Redesigning a minibinder for late blight resistance protein homolog R1A-3

The target is late blight resistance protein homolog R1A-3 from Nicotiana, possibly a single domain of it.

Target sequence: MGLGKNENGFPVLDSLHRLETLKVHFFNSPKIGPSRLNFPLNLKKLTLCKFYLPPAEISIIAKLVKLEILKLQQVVFEREEWEVADEEFPKLKLLKLENLKLSQWRASDEAFQNLRRLVVTRCLKLEAIPLCFADLCSLERIEVKSCNQSVADSAMDIRNTQGEVYGIDYTKVSIEL

Starting binder: MKEREYEFKNPSIKRLKDADAIIEVEAKTEEELKEIEKKFKEILKNPDGGNVYFRLTFKPEED

Modelled complex:
């Protein structure tokens, strides 16, 4: 036993079964390493700053079945791509993406089924918010701040699609470029 | 009801940014608080526990 850290030097906290809130902030961007993140399974809120997230690691986070709030700050996605699969983030209500190294974001229309609020700030390489967000009945707000025009356009496309295709008008879109 | 904050770190860490990471958690009951304190102290006793700064906030629930 012995080290209290996994292969990345990250402390092993998964034995704290009652833990609902966790924030991890690295001061230097972590190096790539083979690892499995072992988060407590009952987390409701997770904030990660300056993480490198290969697909396997983000998939672990996406399967935290009680997770309601996810904040990703200064996170680097492998190949600057993030694809969200069916049934991922099942209880997530708030997703905040800030200053991410991410270009391509894709999501299944069966992901994010309870999402209420999306906030995207300073994601300067991001091309668009997935259009399938127009299908999310629970989505009340999209906020876009300090991003490229293409992200702002995609947020407006989502709202327009809700109105034109589904006859709904409940998602508020706020844009500050 | 009174919120309390606790920090756990290697004494050699003088500034927050000298740590490799900050890990922050919240506890809602005295039992949970003690459980987390024990875990953080165990991690820091390990010579390879590294330069991690733990912050624990006690936010007891209202009855």
């Amino acid at each position: 036993m012995g080290l209290g850290k996994n292969e990345n030097g990250f402390p092993v906290l998964d034995s704290l079964h009652r833990l609902e809130t966790l924030k991890v902030h690295f001061f230097n961007s972590p190096k790539i390493g083979p690892s499995r993140l072992n988060f407590p399974l009952n987390l409701k809120k997770l904030t990660l700053c300056k993480f490198y997230l290969p697909p396997a690691e983000i998939s672990i986070i996406a399967k935290l079945v009680k997770l309601e709030i996810l904040k990703l700050q200064q996170v680097v996605f492998e190949r600057e791509e993030w694809e969200v699969a069916d049934e991922e983030f099942p209880k997530l209500k708030l997703l905040k993406l800030e200053n991410l190294k991410l270009s391509q974001w894709r999501a299944s229309d069966e992901a994010f089924q309870n999402l209420r609020r999306l906030v995207v700030t300073r994601c300067l390489k991001l091309e668009a918010i997935p259009l399938c967000f127009a299908d999310l009945c629970s989505l009340e707000r999209i906020e876009v701040k300090s991003c490229n025009q293409s992200v702002a356009d995609s947020a407006m496309d989502i709202r327009n699609t809700q109105g034109e295709v589904y006859g709904i008008d409940y998602t508020k879109v706020s844009i500050e470029l | 009801m009174k919120e309390r904050e606790y920090e756990f770190k290697n004494p050699s860490i003088k500034r927050l940014k000298d740590a490799d990471a900050i890990i922050e958690v919240e506890a809602k009951t005295e039992e949970e608080l003690k459980e987390i304190e024990k875990k953080f102290k165990e991690i820091l006793k390990n010579p390879d526990g590294g330069n991690v700064y733990f912050r624990l906030t006690f936010k007891p629930e209202e009855d």

All structures and binding effects here are model predictions, and experiments might show something different.

1. Binder Asp20 shares a backbone hydrogen bond with target Phe27, while Ile23 in the binder's second strand meets target Pro11 and Val24, and Lys39 in its helix meets target Leu16. How does the bulkier D20W/I23W/K39F compare with the starting design, our first incumbent?

Result: The mutant is predicted to bind worse. Both tryptophans reach target Phe10, and Phe39 adds target Leu13, but binder Ile43 loses target Pro11. The large rings may displace neighbors that already fit.

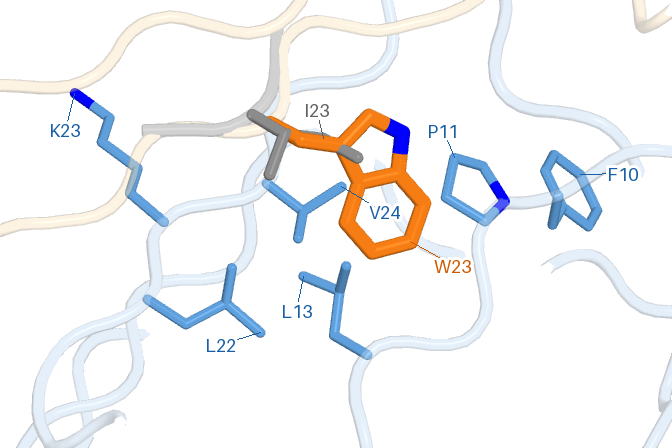
I23W near target Phe10, Pro11, Leu13 and Val24, with the old side chain gray, the new one orange and target residues blue. In every panel, a dashed line is a polar contact in that particular model; some don't hold up in repeat predictions, and the text doesn't count them.

2. Binder Glu26, on the strand, rests against target Thr21, and Glu31, on the helix, forms a salt bridge with target Arg18. What happens when E26I/E31I makes both hydrophobic?

Result: The predicted effect is negative. Ile26 still meets Thr21, but Ile31 only grazes Arg18, which pairs with binder Glu35 instead. This polar patch may be a poor home for isoleucine.

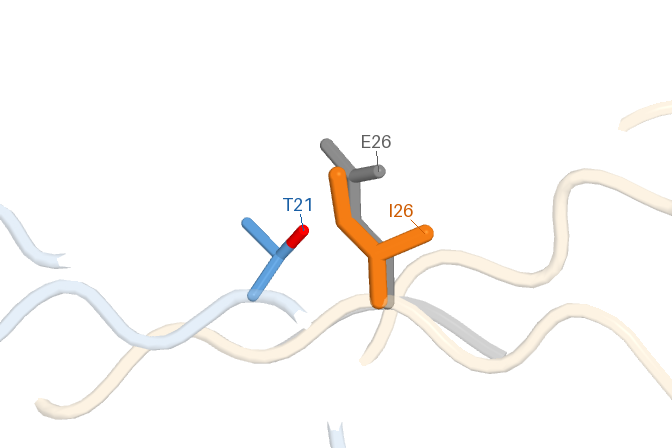
E26I beside target Thr21.

3. Binder Lys39 lies against target Leu16, and the loop residue Asn46 hydrogen-bonds to the backbone of target Leu3. What does K39N/N46I do?

Result: It ranks worse. Asn39 touches target Leu3 and Leu16, and Ile46 meets target Gly4 and Lys5 without the hydrogen bond. Binder Glu35 and Ile36 both lose Leu16, so the helix may sit less snugly.

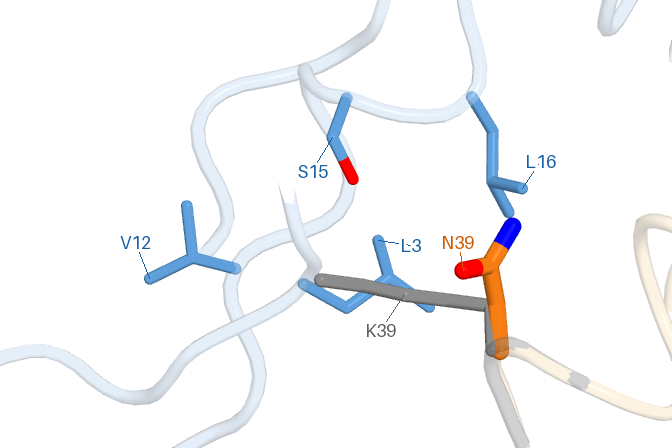
K39N with target Leu3, Val12, Ser15 and Leu16.

4. Ile36 and Lys39 of the binder helix both contact target Leu16. How does I36A/K39S, which shortens both, fare?

Result: This mutant is expected to be a far weaker binder. Ser39 still touches Leu16, but Ala36 scarcely reaches it, and binder Ile23 loses target Pro11. Removing so much carbon at once probably leaves the leucine poorly covered.

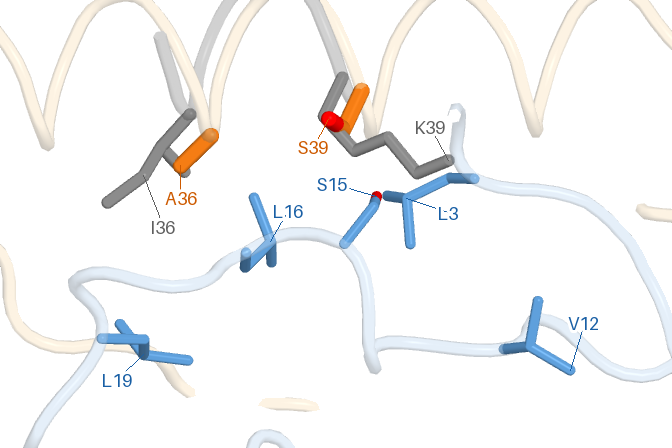
I36A and K39S near target Val12, Ser15, Leu16 and Leu19.

5. On the binder strand, Ile23 contacts target Pro11 and Val24, and Glu26 contacts target Thr21. Is I23L/E26A better, worse or much the same?

Result: It is computed to be unfavorable. Leu23 trades its partners for target Phe10, Leu13 and Leu22, while Ala26 makes a backbone hydrogen bond to Thr21. Leucine and alanine favor strands less than isoleucine does, which may contribute.

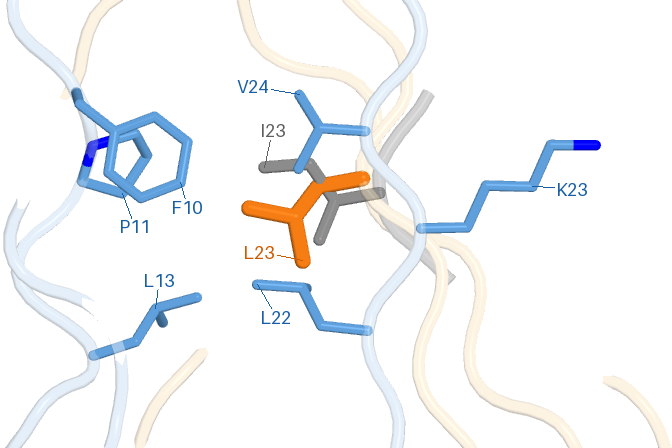
I23L among target Phe10, Pro11, Leu13, Leu22 and Val24.

6. Binder Ile22 pairs its backbone with target His25 and touches target Phe27, while binder Glu31 bridges to target Arg18. What comes of two tyrosines, I22Y/E31Y?

Result: The ranking is about level, and the incumbent stays. Tyr22 keeps the backbone bond and spreads across target Lys23, His25 and Phe27. Tyr31 lies against Arg18 without a salt bridge, so gains and losses may cancel.

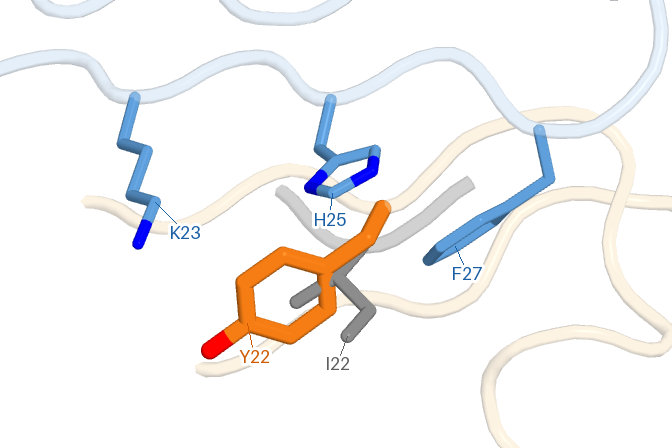
I22Y with target Lys23, His25 and Phe27.

7. In a binder loop, Asn46 and Asp48 hydrogen-bond to target Leu3 and Lys5, respectively. How does N46H/D48Y compare?

Result: The predicted effect is neutral, and neither change is kept. His46 finds no lasting partner, and Tyr48 just brushes target Glu7. The two lost hydrogen bonds apparently contribute little, perhaps because water can replace them.

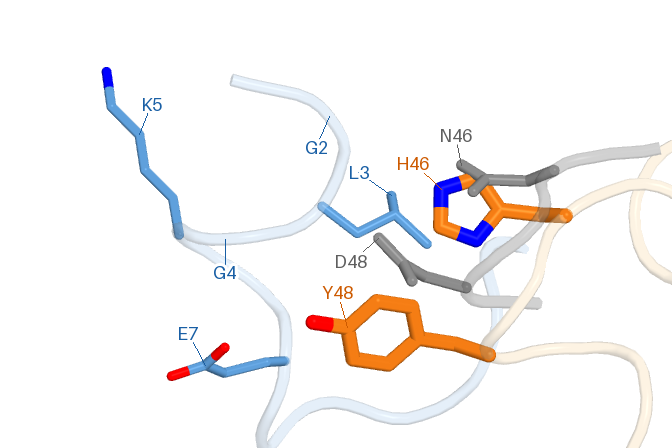
N46H and D48Y near target Leu3, Gly4, Lys5 and Glu7.

8. Binder Asp20 bonds to the backbone of target Phe27, Glu26 touches target Thr21, and the loop residue Lys28 forms a salt bridge with target Glu20. What follows when D20N/E26Q/K28S removes all three binder charges?

Result: The mutant ranks worse. Asn20 and Gln26 preserve the old contacts, but Ser28 has no stable partner. The missing salt bridge is a plausible cause, though it is not tested alone.

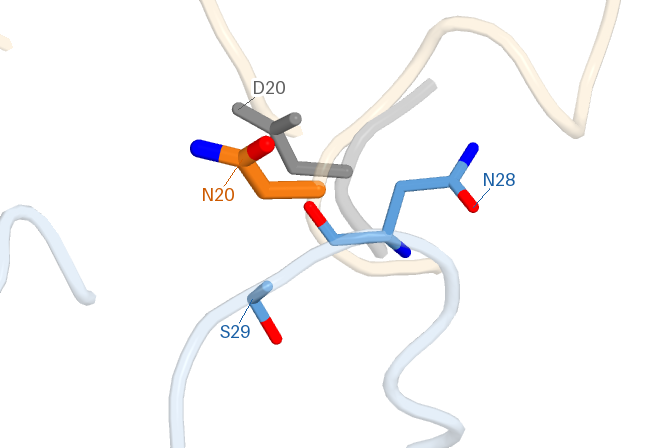
D20N near target Asn28 and Ser29.

9. Ala21 in the binder strand sits against target Phe26, and Asn46 bonds to the backbone of target Leu3. Does A21G/N46L shift the prediction?

Result: Predicted binding is roughly unchanged, so the incumbent remains. Gly21 only skims target His25, Phe26 and Phe27, and Leu46 has no persistent contact. Neither the methyl group nor the hydrogen bond seems essential.

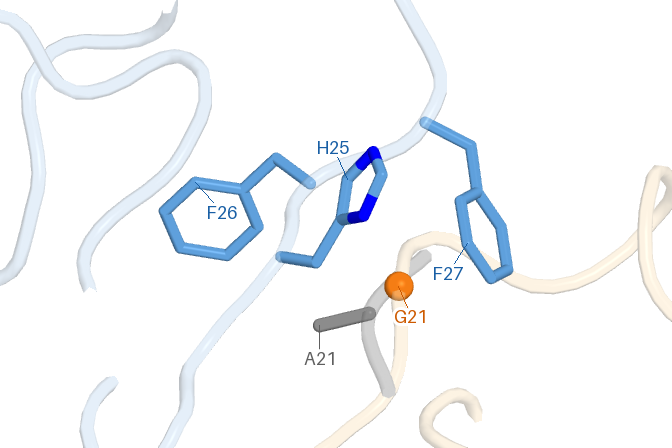
A21G beside target His25, Phe26 and Phe27.

10. Binder Ile22 meets target His25 and Phe27, Lys28 pairs with target Glu20, and Glu35 on the helix touches target Leu16. Where does I22F/K28I/E35D land?

Result: It is predicted to bind worse. Phe22 keeps both partners, but Ile28 loses the salt bridge and the shorter Asp35 hardly reaches Leu16. As in mutant 8, losing the lysine may matter.

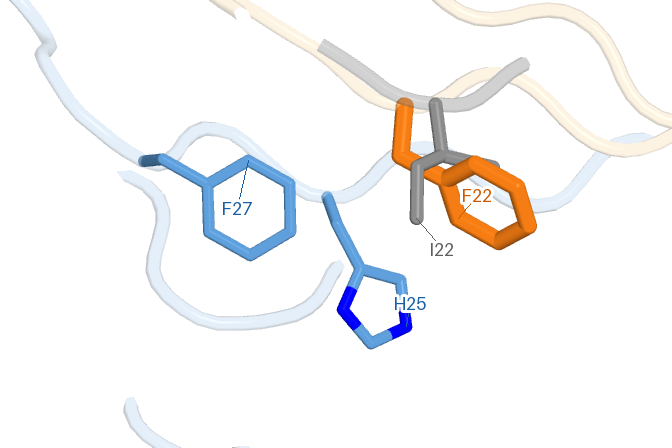
I22F with target His25 and Phe27.

11. Binder Ile22 bonds to target His25 and touches target Phe27, while Gly50, in a loop, makes only glancing contact with target Lys5. What is the effect of I22L/G50A?

Result: The mutant ranks better and becomes the incumbent, carrying both changes forward. Leu22 keeps the same contacts. Ala50 gains a backbone hydrogen bond with target Gly9 and leans on target Phe10. Alanine may steady the loop, although the two changes cannot be separated.

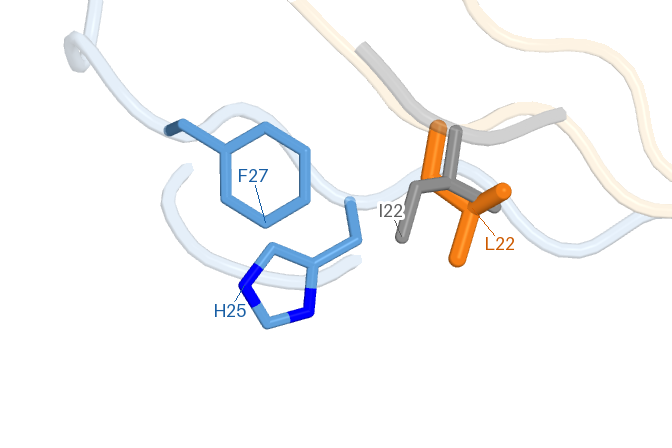
I22L with target His25 and Phe27.

12. In the new incumbent, Asp20 still bonds to the backbone of target Phe27, and Asn46 has no regular partner. What does D20L/N46E bring?

Result: It is computed to be about neutral and is not adopted. Leu20 keeps the backbone bond and adds target Phe26, while Glu46 lightly touches target Lys5. The bond uses main-chain atoms, which probably explains why it survives different side chains.

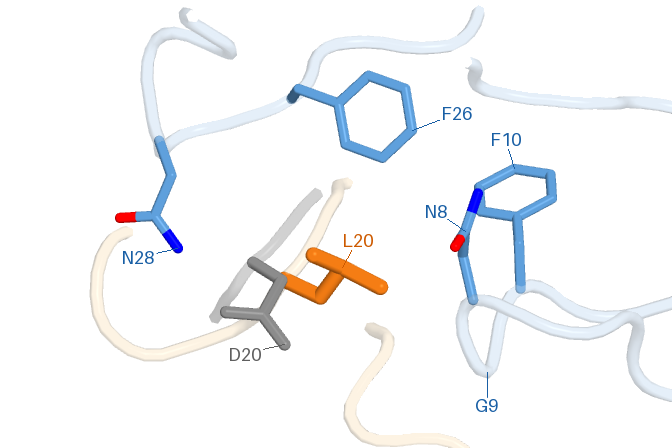
D20L near target Gly9, Phe10, Phe26 and Asn28.

13. The binder's loop residue Ala19 brushes target Phe27 and Asn28, and Glu32 on its helix rests against target Arg18. How does A19E/E32Q fare?

Result: The predicted effect is strongly negative. Glu19 sits loosely by target Phe10 and Phe26, and Gln32 hydrogen-bonds to the backbone of Arg18. A charge near aromatic rings could be costly, but these contacts hardly explain so large a drop.

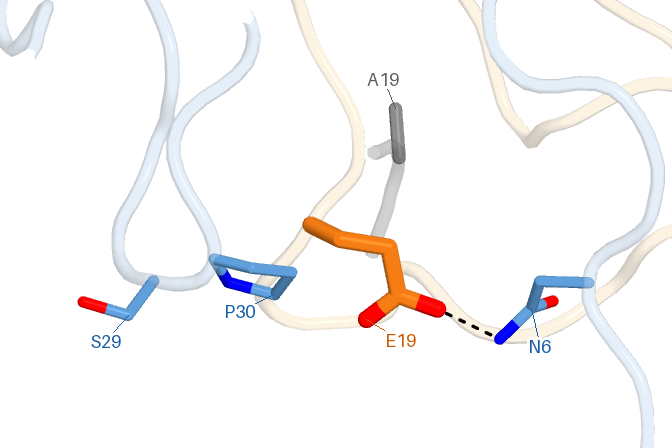
A19E near target Asn6, Ser29 and Pro30, with the old binder laid onto the new pose.

14. Binder Asp20 bonds to target Phe27, Glu32 meets target Arg18, and Ile43 on the helix contacts target Pro11. What about D20E/E32Q/I43F?

Result: This mutant is expected to be a stronger binder and takes over as incumbent, with all three changes. Binder Glu20 keeps the backbone bond, and Gln32 grazes target Arg18 and Leu19. Phe43 reaches target Leu3, Lys5, Phe10 and Pro11, while binder Lys39 gains target Met1 and Gly2. Better burial of the target's N-terminal loop may be the reason, though no single change is isolated.

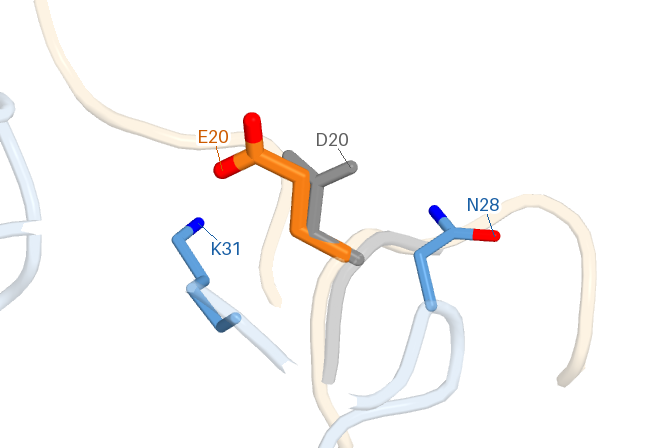
D20E near target Asn28 and Lys31.

15. Binder Lys17, in a loop, touches target Phe27, and binder Glu20 bonds to that residue's backbone. Lys39 hydrogen-bonds to the backbone of target Met1 and contacts target Gly2, Leu3 and Leu16. What does K17G/E20S/K39E do?

Result: It ranks worse. Ser20 keeps its bond, but Gly17 lets go of Phe27. Glu39 bonds to Leu3 instead and loses Met1 and Gly2, while binder Phe54 loses Leu3. The long lysines may help cover both target patches.

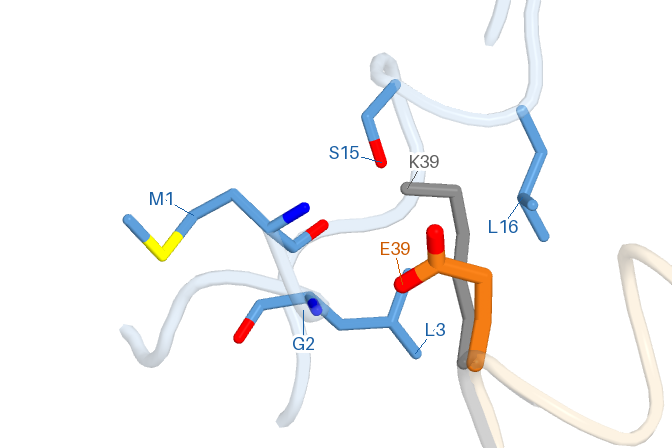
K39E with target Met1, Gly2, Leu3 and Leu16.

16. Glu24 in the binder strand holds target Lys23 through a backbone hydrogen bond and a salt bridge, and the loop residue Gly49 skims target Lys5 and Gly9. How does E24L/G49F compare?

Result: It is computed to be highly unfavorable. Leu24 keeps only the backbone bond. Phe49 reaches target Leu3, Phe10 and Pro11, but binder Lys39 loses target Met1, Gly2 and Leu3. The lost charge pair and crowding at the patch Phe43 occupies could both contribute.

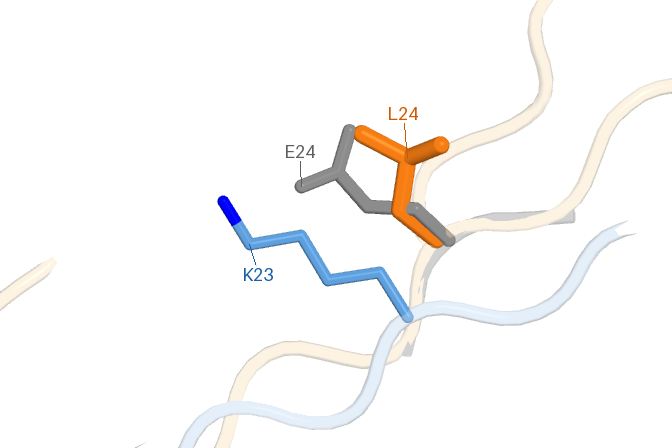
E24L beside target Lys23.

The best design is mutant 14, carrying D20E/I22L/E32Q/I43F/G50A. It ranks far better than the start, and its interface is predicted with confidence.

Final binder: MKEREYEFKNPSIKRLKDAEALIEVEAKTEEQLKEIEKKFKEFLKNPDGANVYFRLTFKPEED

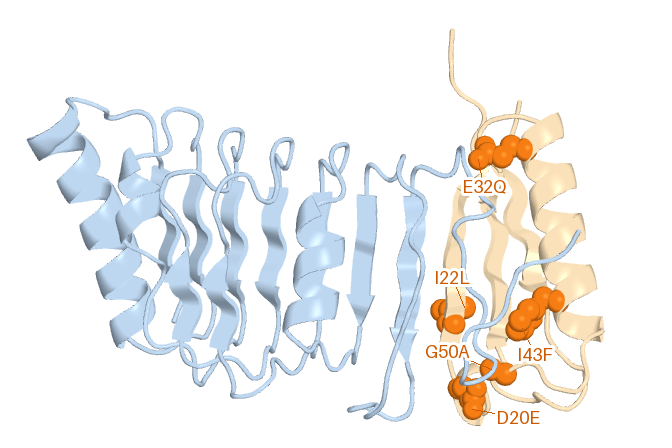
The final complex, with the target pale blue, the binder pale orange and side chains that differ from the start as orange spheres.

The predictions favor a binder strand paired along the target's strand, with binder positions 20, 22 and 24 bonding to the backbones of target Phe27, His25 and Lys23. Those bonds tolerate varied side chains. The best design supports them with aliphatic Leu22, Ile23 and Val25, and with two salt bridges, binder Glu24 to target Lys23 and binder Lys28 to target Glu20.

They also favor hydrophobic cover for target Leu3, Phe10 and Pro11, supplied by aromatic Phe40, Phe43 and Phe54, by Val52 and by a small Ala50. A long Lys39 spans the target's N-terminus and Leu16, while binder position 46 appears permissive.

Mutants that replace binder Ile23, Glu26, Lys28 or Lys39 all rank worse, though always with other changes present. The combinations most worth avoiding shrink positions 36 and 39 together, pair Glu19 with Gln32, or remove the acid at 24 while adding bulk at 49.